Biochemist: The target is a MoaD/ThiS family protein from Chloroflexota, a family known for small sulfur carriers.

Its sequence, possibly one domain of the protein: MRLHFGGHLSWYDPQKRSHLEIQLARPMQLIELLQELGVPIAEIAVAAVNGQAIALEDARVSNDDRVELYPPVGGGE

The starting 71-residue minibinder: DESEEEEVRYFEDLYEKIKRLIQRNKKLSKKLKRRLIRFFEEDLEYFRRNRDEDIFRELEELFEVFYRIFA

Predicted starting complex, target first:
Amino acid sequence: MRLHFGGHLSWYDPQKRSHLEIQLARPMQLIELLQELGVPIAEIAVAAVNGQAIALEDARVSNDDRVELYPPVGGGE
Amino acid sequence: DESEEEEVRYFEDLYEKIKRLIQRNKKLSKKLKRRLIRFFEEDLEYFRRNRDEDIFRELEELFEVFYRIFA
């Protein structure tokens, strides 16, 4: 799975990467993956899977997916 | 400053285009549409209050990406 951290989201990655390649054993909910990665759910304003905007709570992802995440400009208030 | 006014008008025009794209998108729920529109309004208001180069670039990237996503 290809994951893109937009804006300042890469700061939550220990290596500060904006583009990650993640191997998933099975399809999973994006929220579960973000919790494993240490990314606060409140920091996600927009999620897109394969170029399609989707509510974060509805997103399930697999190894073939491209995922983009974007925060609010002013940070997570 | 005339340059700052042009920057605000630029983003206001982009916001209106993105808002229309969100509203017309048949794949988005009404709840998600309202949530997204509110996020864009808040980001634009943040830019109006906090004018600097890094915020300009971040907002420009955000709006260009969202214009593509919601088309």
């Amino acid at each position: 799975m290809r994951l893109h951290f937009g804006g300042h989201l890469s700061w939550y990655d220990p290596q500060k990467r904006s583009h990650l390649e993640i191997q998933l054993a099975r399809p999973m909910q994006l929220i579960e993956l973000l919790q494993e990665l240490g990314v606060p759910i409140a920091e996600i304003a927009v999620a897109a899977v394969n170029g399609q905007a989707i509510a974060l709570e509805d997103a399930r992802v697999s190894n073939d997916d491209r995922v983009e995440l974007y925060p609010p400009v002013g940070g997570g208030e | 400053d005339e340059s700052e006014e042009e920057e605000v008008r630029y983003f206001e025009d982009l916001y209106e285009k993105i808002k229309r794209l969100i509203q017309r998108n048949k794949k988005l729920s009404k709840k998600l549409k309202r949530r997204l529109i509110r996020f864009f309004e808040e980001d634009l208001e943040y830019f109006r209050r906090n004018r600097d180069e890094d915020i300009f670039r971040e907002l420009e990237e955000l709006f260009e990406v969202f214009y593509r996503i919601f088309a």

Where do they meet?

Structural biologist: At the target strands carrying A45, V46, A48, E68 and Y70, the G51–A55 loop, helical E57, and the P71–G76 tail. The binder faces them mainly with its second and third helices. All the structures and outcomes here are computed, not measured.

Biochemist: What does Y46H+F70Y do to the starting binder?

Structural biologist: Predicted binding is sharply reduced. Y46 rests on target G74 and F70 on target A53, but the mutant has no reliable placement, so neither substitution can be singled out.

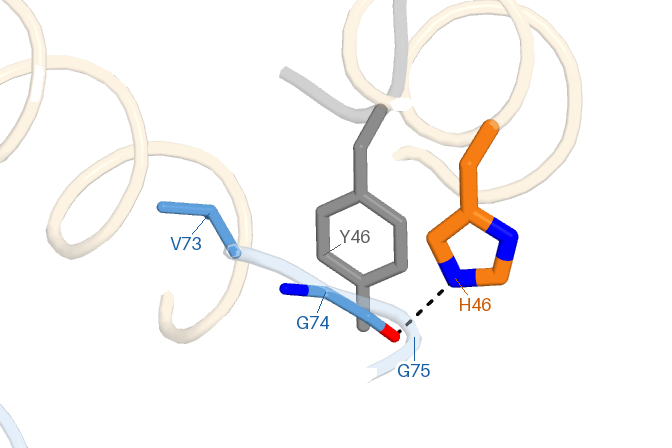
Y46H near target V73, G74 and G75, with the old side chain gray, the new one orange and target residues blue. Throughout, dashed lines are the polar contacts of just the one model drawn; only those that persist from model to model count as bonds in the text.

Biochemist: And K30G+L62V?

Structural biologist: Predicted affinity increases, making this the parent sequence. Position 30 has no stable contact either way, while V62, like the leucine, lies against target Y70. Binder F39 gains target V46 and binder E61 hydrogen-bonds to target H4, though some packing on target A53 goes. The shorter valine may let helix 3 settle differently, but its effect isn't isolated.

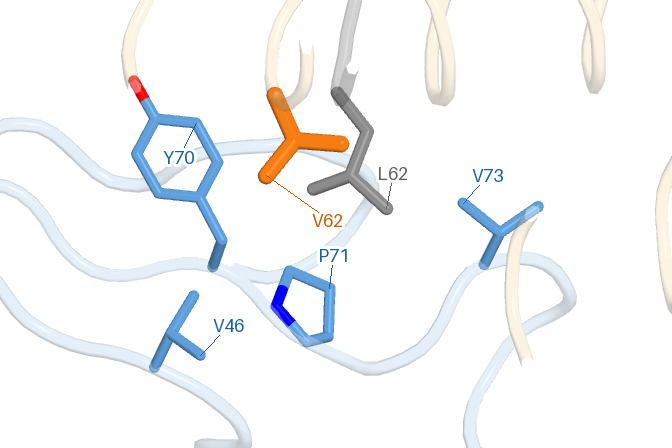
L62V beside target V46, Y70, P71 and V73.

Biochemist: What about E45D+Y67K?

Structural biologist: It is predicted to bind worse than the parent sequence. Neither position engages the target before or after, yet the binder shifts and its L36 and F39 leave target V46. The effect is presumably indirect.

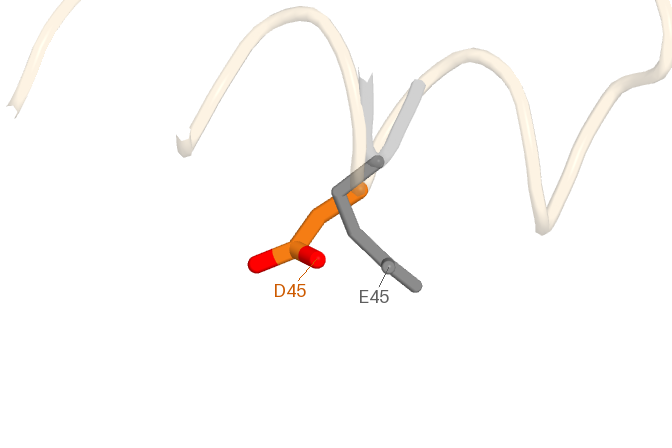
E45D, with the old binder overlaid on the new pose and no target residue close enough to show.

Biochemist: How does Y46R+E61R+V65L fare?

Structural biologist: Predicted affinity decreases steeply. In the parent sequence, Y46 covers target V73 and G74, E61 hydrogen-bonds to target H4 and the G7 backbone, and V65 meets target Y70. Reversing the charge at 61 could disrupt those bonds, but no dependable complex emerges to inspect.

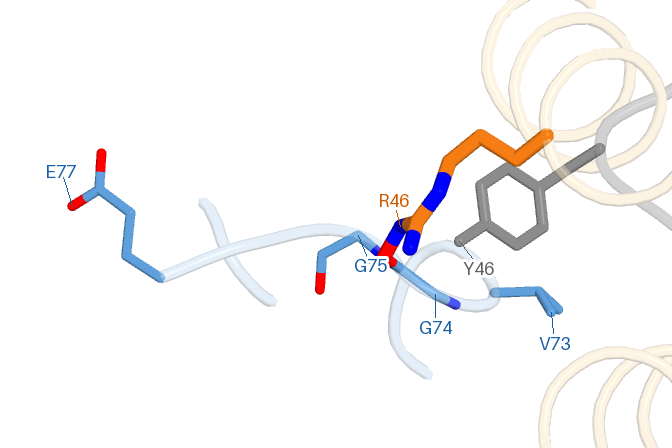
Y46R near target V73, G74, G75 and E77.

Biochemist: Suppose we take Y46W+E58R+L59I.

Structural biologist: That is predicted to impair binding. W46 keeps target G74 but loses V73, R58 gives up target G7 and only grazes V73, and I59 preserves the leucine's contact with V73. The binder moves, and its E61 loses the bond to target H4.

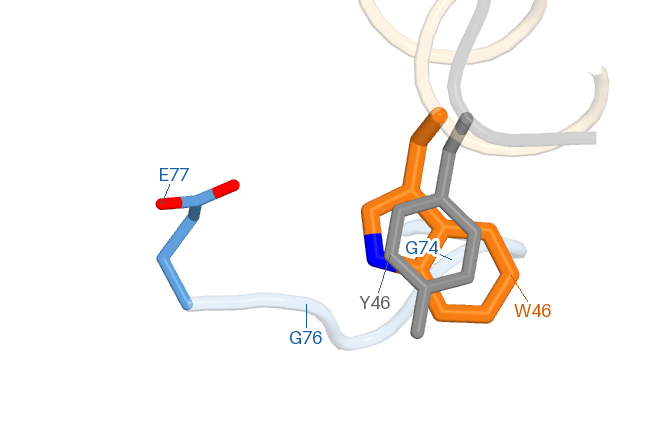
Y46W near target G74, G76 and E77, with the old binder overlaid on the new pose.

Biochemist: And L14A alone?

Structural biologist: Predicted binding is reduced. Neither side chain at this helix 1 position holds the target, yet binder E58 and E61 lose their contacts around target G7 and H4. Perhaps the leucine helps brace the helices.

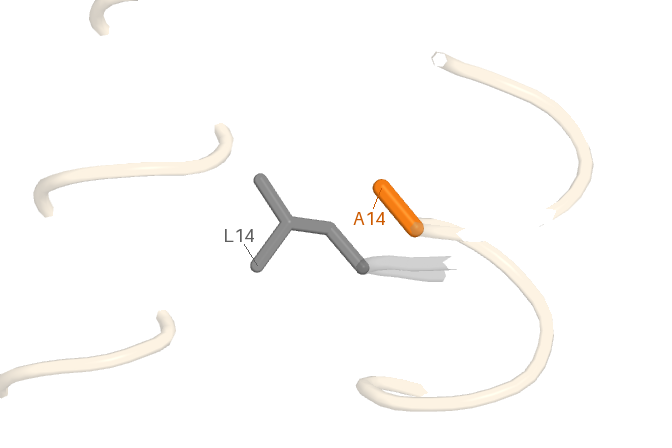
L14A, with no target residue close enough to show.

Biochemist: What happens with K31R+N50R?

Structural biologist: It scores below the parent sequence in the predictions. Both positions gain contacts where they had none: R31 forms a salt bridge with target E57, and R50 hydrogen-bonds to the target's G74 backbone. But the binder shifts, losing the packing of F39 on target V46 and Y46 on target V73, which may outweigh the polar gains.

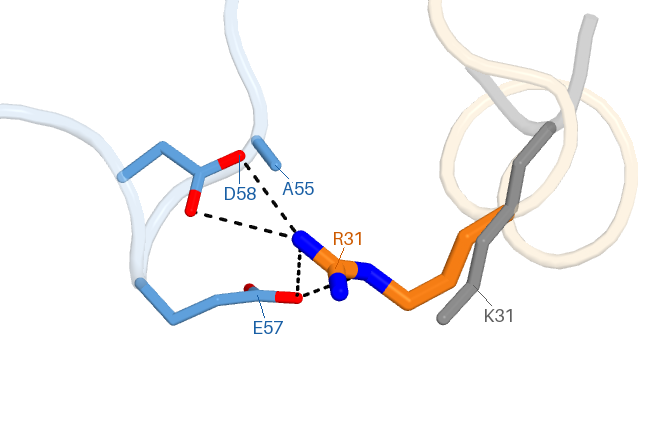
K31R near target A55, E57 and D58.

Biochemist: What about K17E+K31R+Y46T?

Structural biologist: Predicted binding is improved, and this becomes the parent sequence. Positions 17 and 31 make no lasting contact, old or new. T46 only brushes target G74 and G75, whereas tyrosine lay on V73 and G74. The binder repositions, bringing L28 onto target A53, F39 onto target P72 and F40 onto target V46. Removing the ring may permit that, though the substitutions can't be separated.

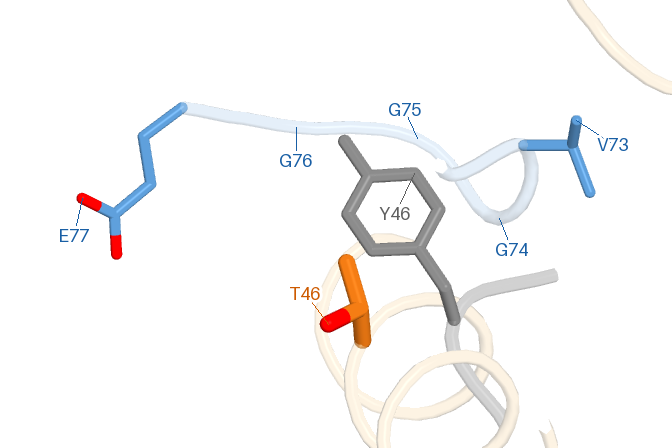
Y46T beside the target tail from V73 to E77.

Biochemist: Does Y15L change anything?

Structural biologist: Predicted affinity decreases markedly. The tyrosine, on helix 1, just reaches target V73 and G74, and leucine doesn't. The newly gained contacts of binder L28, F39 and F40 disappear too, suggesting that Y15 supports this arrangement.

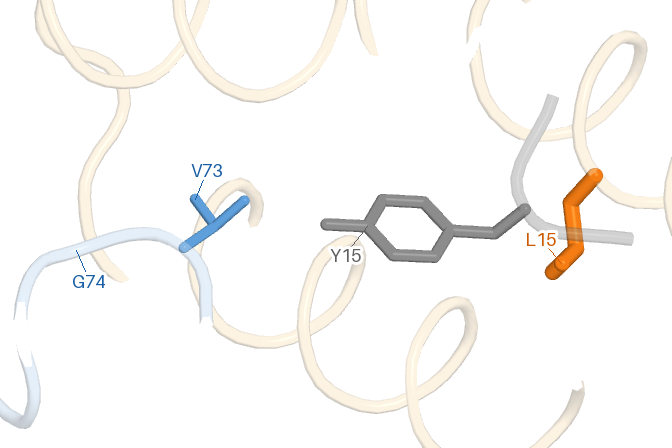
Y15L near target V73 and G74.

Biochemist: And L36F+R68N?

Structural biologist: The mutant is predicted to bind much worse. F36 packs against target V46 and A53, where leucine only skims A45 and V46. But neutral, shorter N68 loses the arginine's salt bridge to target E68. Either the lost charge pair or the ring's bulk could be responsible.

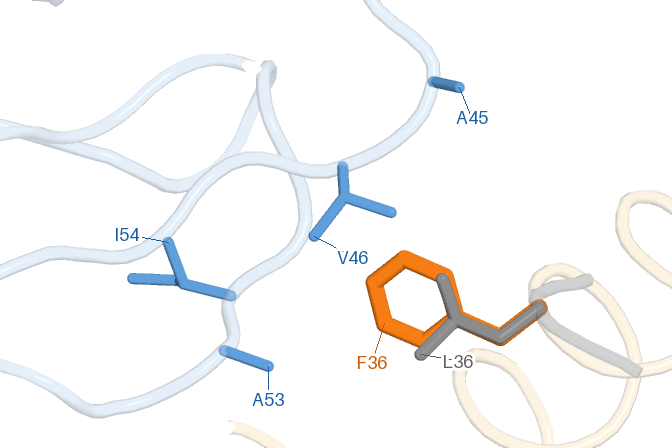
L36F beside target A45, V46, A53 and I54.

Biochemist: How about F70M?

Structural biologist: It is predicted to impair binding severely. The binder's phenylalanine spans target V46 and A53, while methionine holds neither, and binder D43 loses its hydrogen bond to the target's G74 backbone. A broad, rigid ring seems to suit these small nonpolar residues better than a flexible chain.

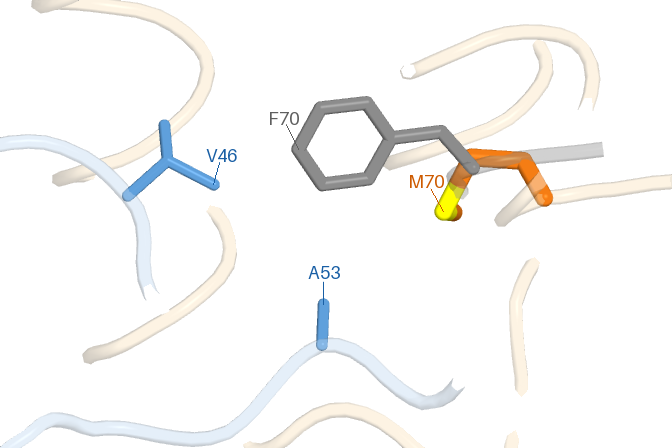
F70M beside target V46 and A53.

Biochemist: What does V62Y do?

Structural biologist: Predicted binding is greatly reduced. Valine touches both target Y70 and V73, but tyrosine keeps only V73, and binder F40 leaves target V46. The ring is probably too large for a spot that accepts valine or leucine.

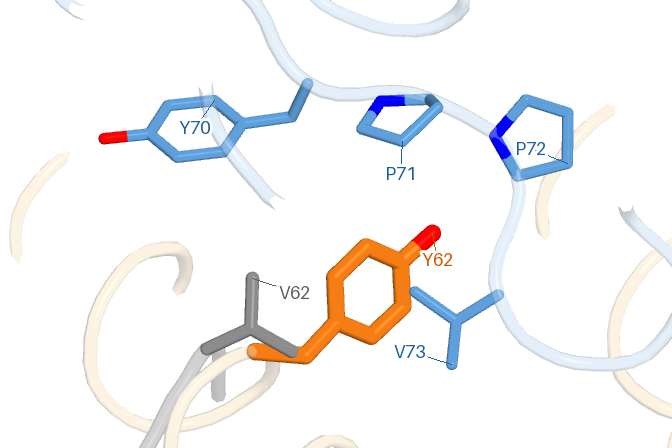
V62Y beside target Y70, P71, P72 and V73.

Biochemist: And L28A?

Structural biologist: Predicted affinity decreases substantially. This loop leucine rests on target A53, whereas alanine merely grazes target Q52. The binder shifts, and its D43 loses target P72 and G74, so the leucine may steady the whole interface from one edge.

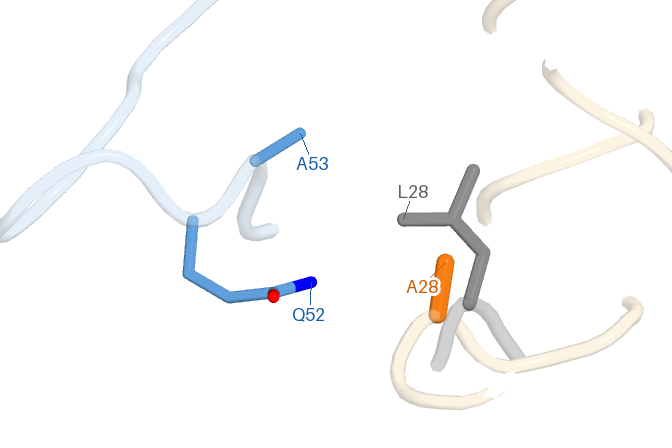
L28A near target Q52 and A53.

Biochemist: What about Y15V?

Structural biologist: It scores far below the parent sequence in the predictions. Valine also misses target V73 and G74, and binder D43 and F47 lose hydrogen bonds to the G74 backbone. With leucine faring similarly, the tyrosine's reach, ring or hydroxyl seems to matter.

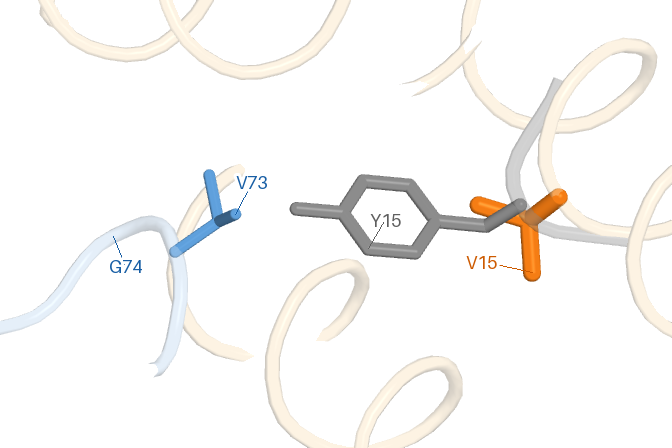
Y15V near target V73 and G74.

Biochemist: How does L28V+L36I+L59F compare?

Structural biologist: It is predicted to bind far worse. V28 still meets target A53 and I36 packs more fully on target V46, but F59 hardly reaches target V73, which the leucine contacts well. Binder D43 again loses target P72 and G74. A poor fit along the tail is plausible, though no substitution is isolated.

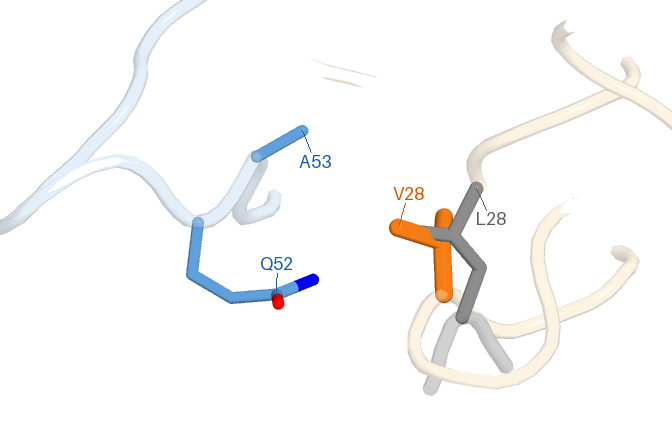
L28V near target Q52 and A53.

Biochemist: And V8R?

Structural biologist: Predicted affinity increases, so this is now the parent sequence. Neither residue at this helix 1 position contacts the target. Elsewhere, binder N50 gains hydrogen bonds to the backbone of target G74 and G75, while binder F47 loses its backbone bond to G74. The contacts don't reveal how arginine brings that about.

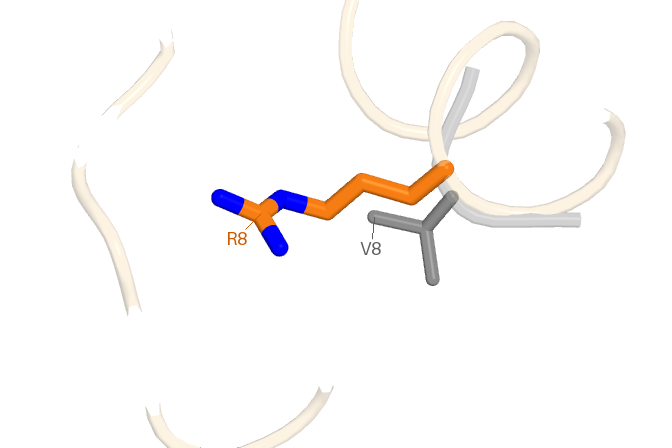
V8R, with no target residue close enough to show.

Biochemist: What comes of L28I+V65A+R68N?

Structural biologist: Predicted binding is strongly reduced. I28 retains target A53 and A65 retains target Y70, but N68 forfeits the salt bridge to target E68. The binder also shifts, pulling its D43 and F47 off target G74. The missing bridge is one candidate cause, and alanine's smaller surface another.

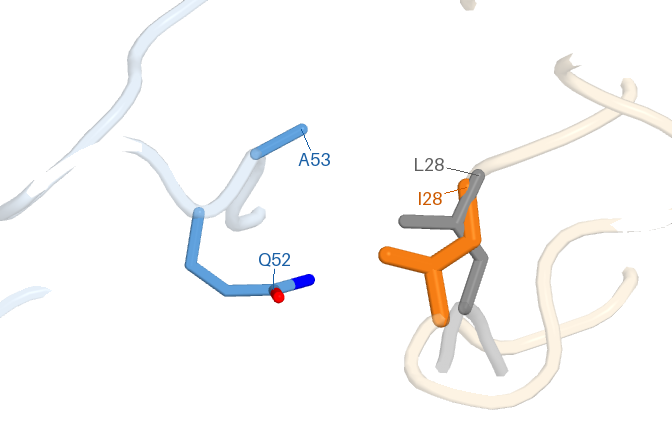
L28I near target Q52 and A53.

Biochemist: And E42R+F66M?

Structural biologist: The pair is predicted to impair binding heavily. Position 42 makes no stable contact with either charge. F66 spans target V46, Y70 and V73, whereas methionine drops V73, and binder N50 loses its bonds to the target tail. The ring may tie strands and tail together, although E42R could contribute.

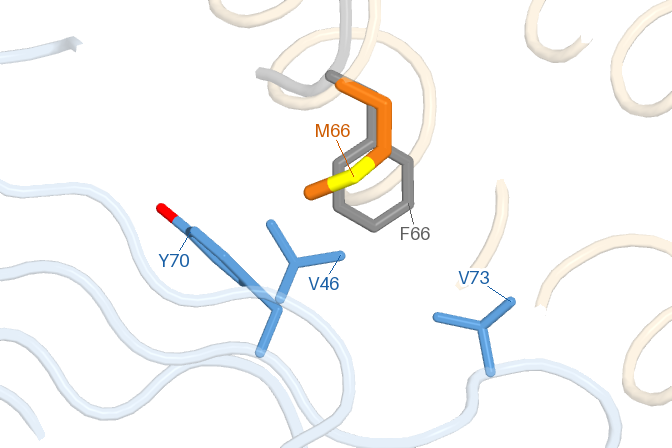
F66M beside target V46, Y70 and V73.

Biochemist: What about R35T+R68F?

Structural biologist: Predicted affinity decreases sharply. The salt bridges from R35 to target E57 and from R68 to target E68 both vanish, and neither replacement finds a partner. Binder N50 also releases the target tail. Uncharged side chains seem poorly matched to these glutamates.

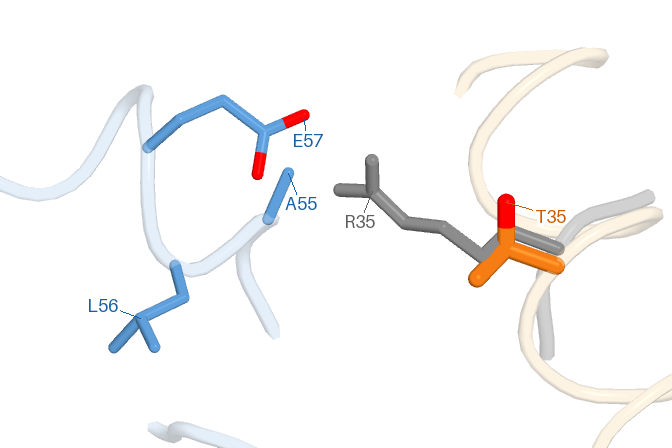
R35T near target A55, L56 and E57.

Biochemist: Which design comes out best overall?

Structural biologist: The one carrying V8R+K17E+K30G+K31R+Y46T+L62V. It is predicted to bind far better than the starting binder, with a confidently modelled interface.

Its sequence: DESEEEERRYFEDLYEEIKRLIQRNKKLSGRLKRRLIRFFEEDLETFRRNRDEDIFRELEEVFEVFYRIFA

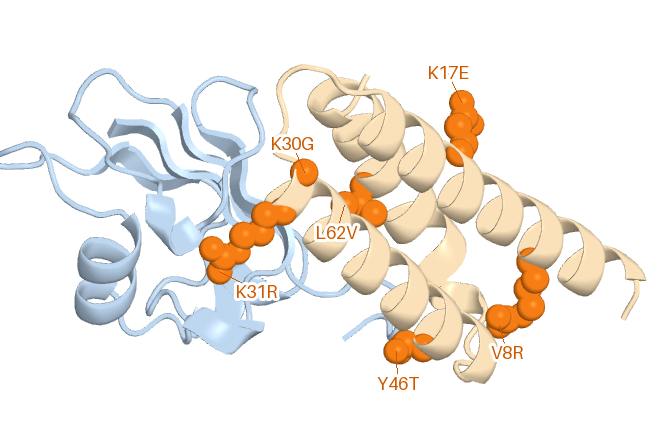
The final complex, with the target pale blue, the binder pale orange and side chains that differ from the start as orange spheres.

Biochemist: So what does this target want from a binder?

Structural biologist: The predictions favor a nonpolar center: phenylalanines at binder 39, 66 and 70 over target A45, V46, A53, Y70, P72 and V73, compact valines at 62 and 65 against target Y70, and leucines at 28 and 59 on target A53 and V73. The target's tail glycines offer exposed backbone, suited to hydrogen bonds from binder D43 and N50. Arginines at binder 35 and 68 pair with target E57 and E68, although those positions only change alongside others. Y15 also appears to lend support despite little direct contact.

The predictions disfavor a bulky ring at binder 62, methionine at 70, alanine at 14 or 28, and leucine or valine at 15. Less certainly, they argue against replacing F66 or either bridging arginine, and against adding contacts at the expense of the existing fit.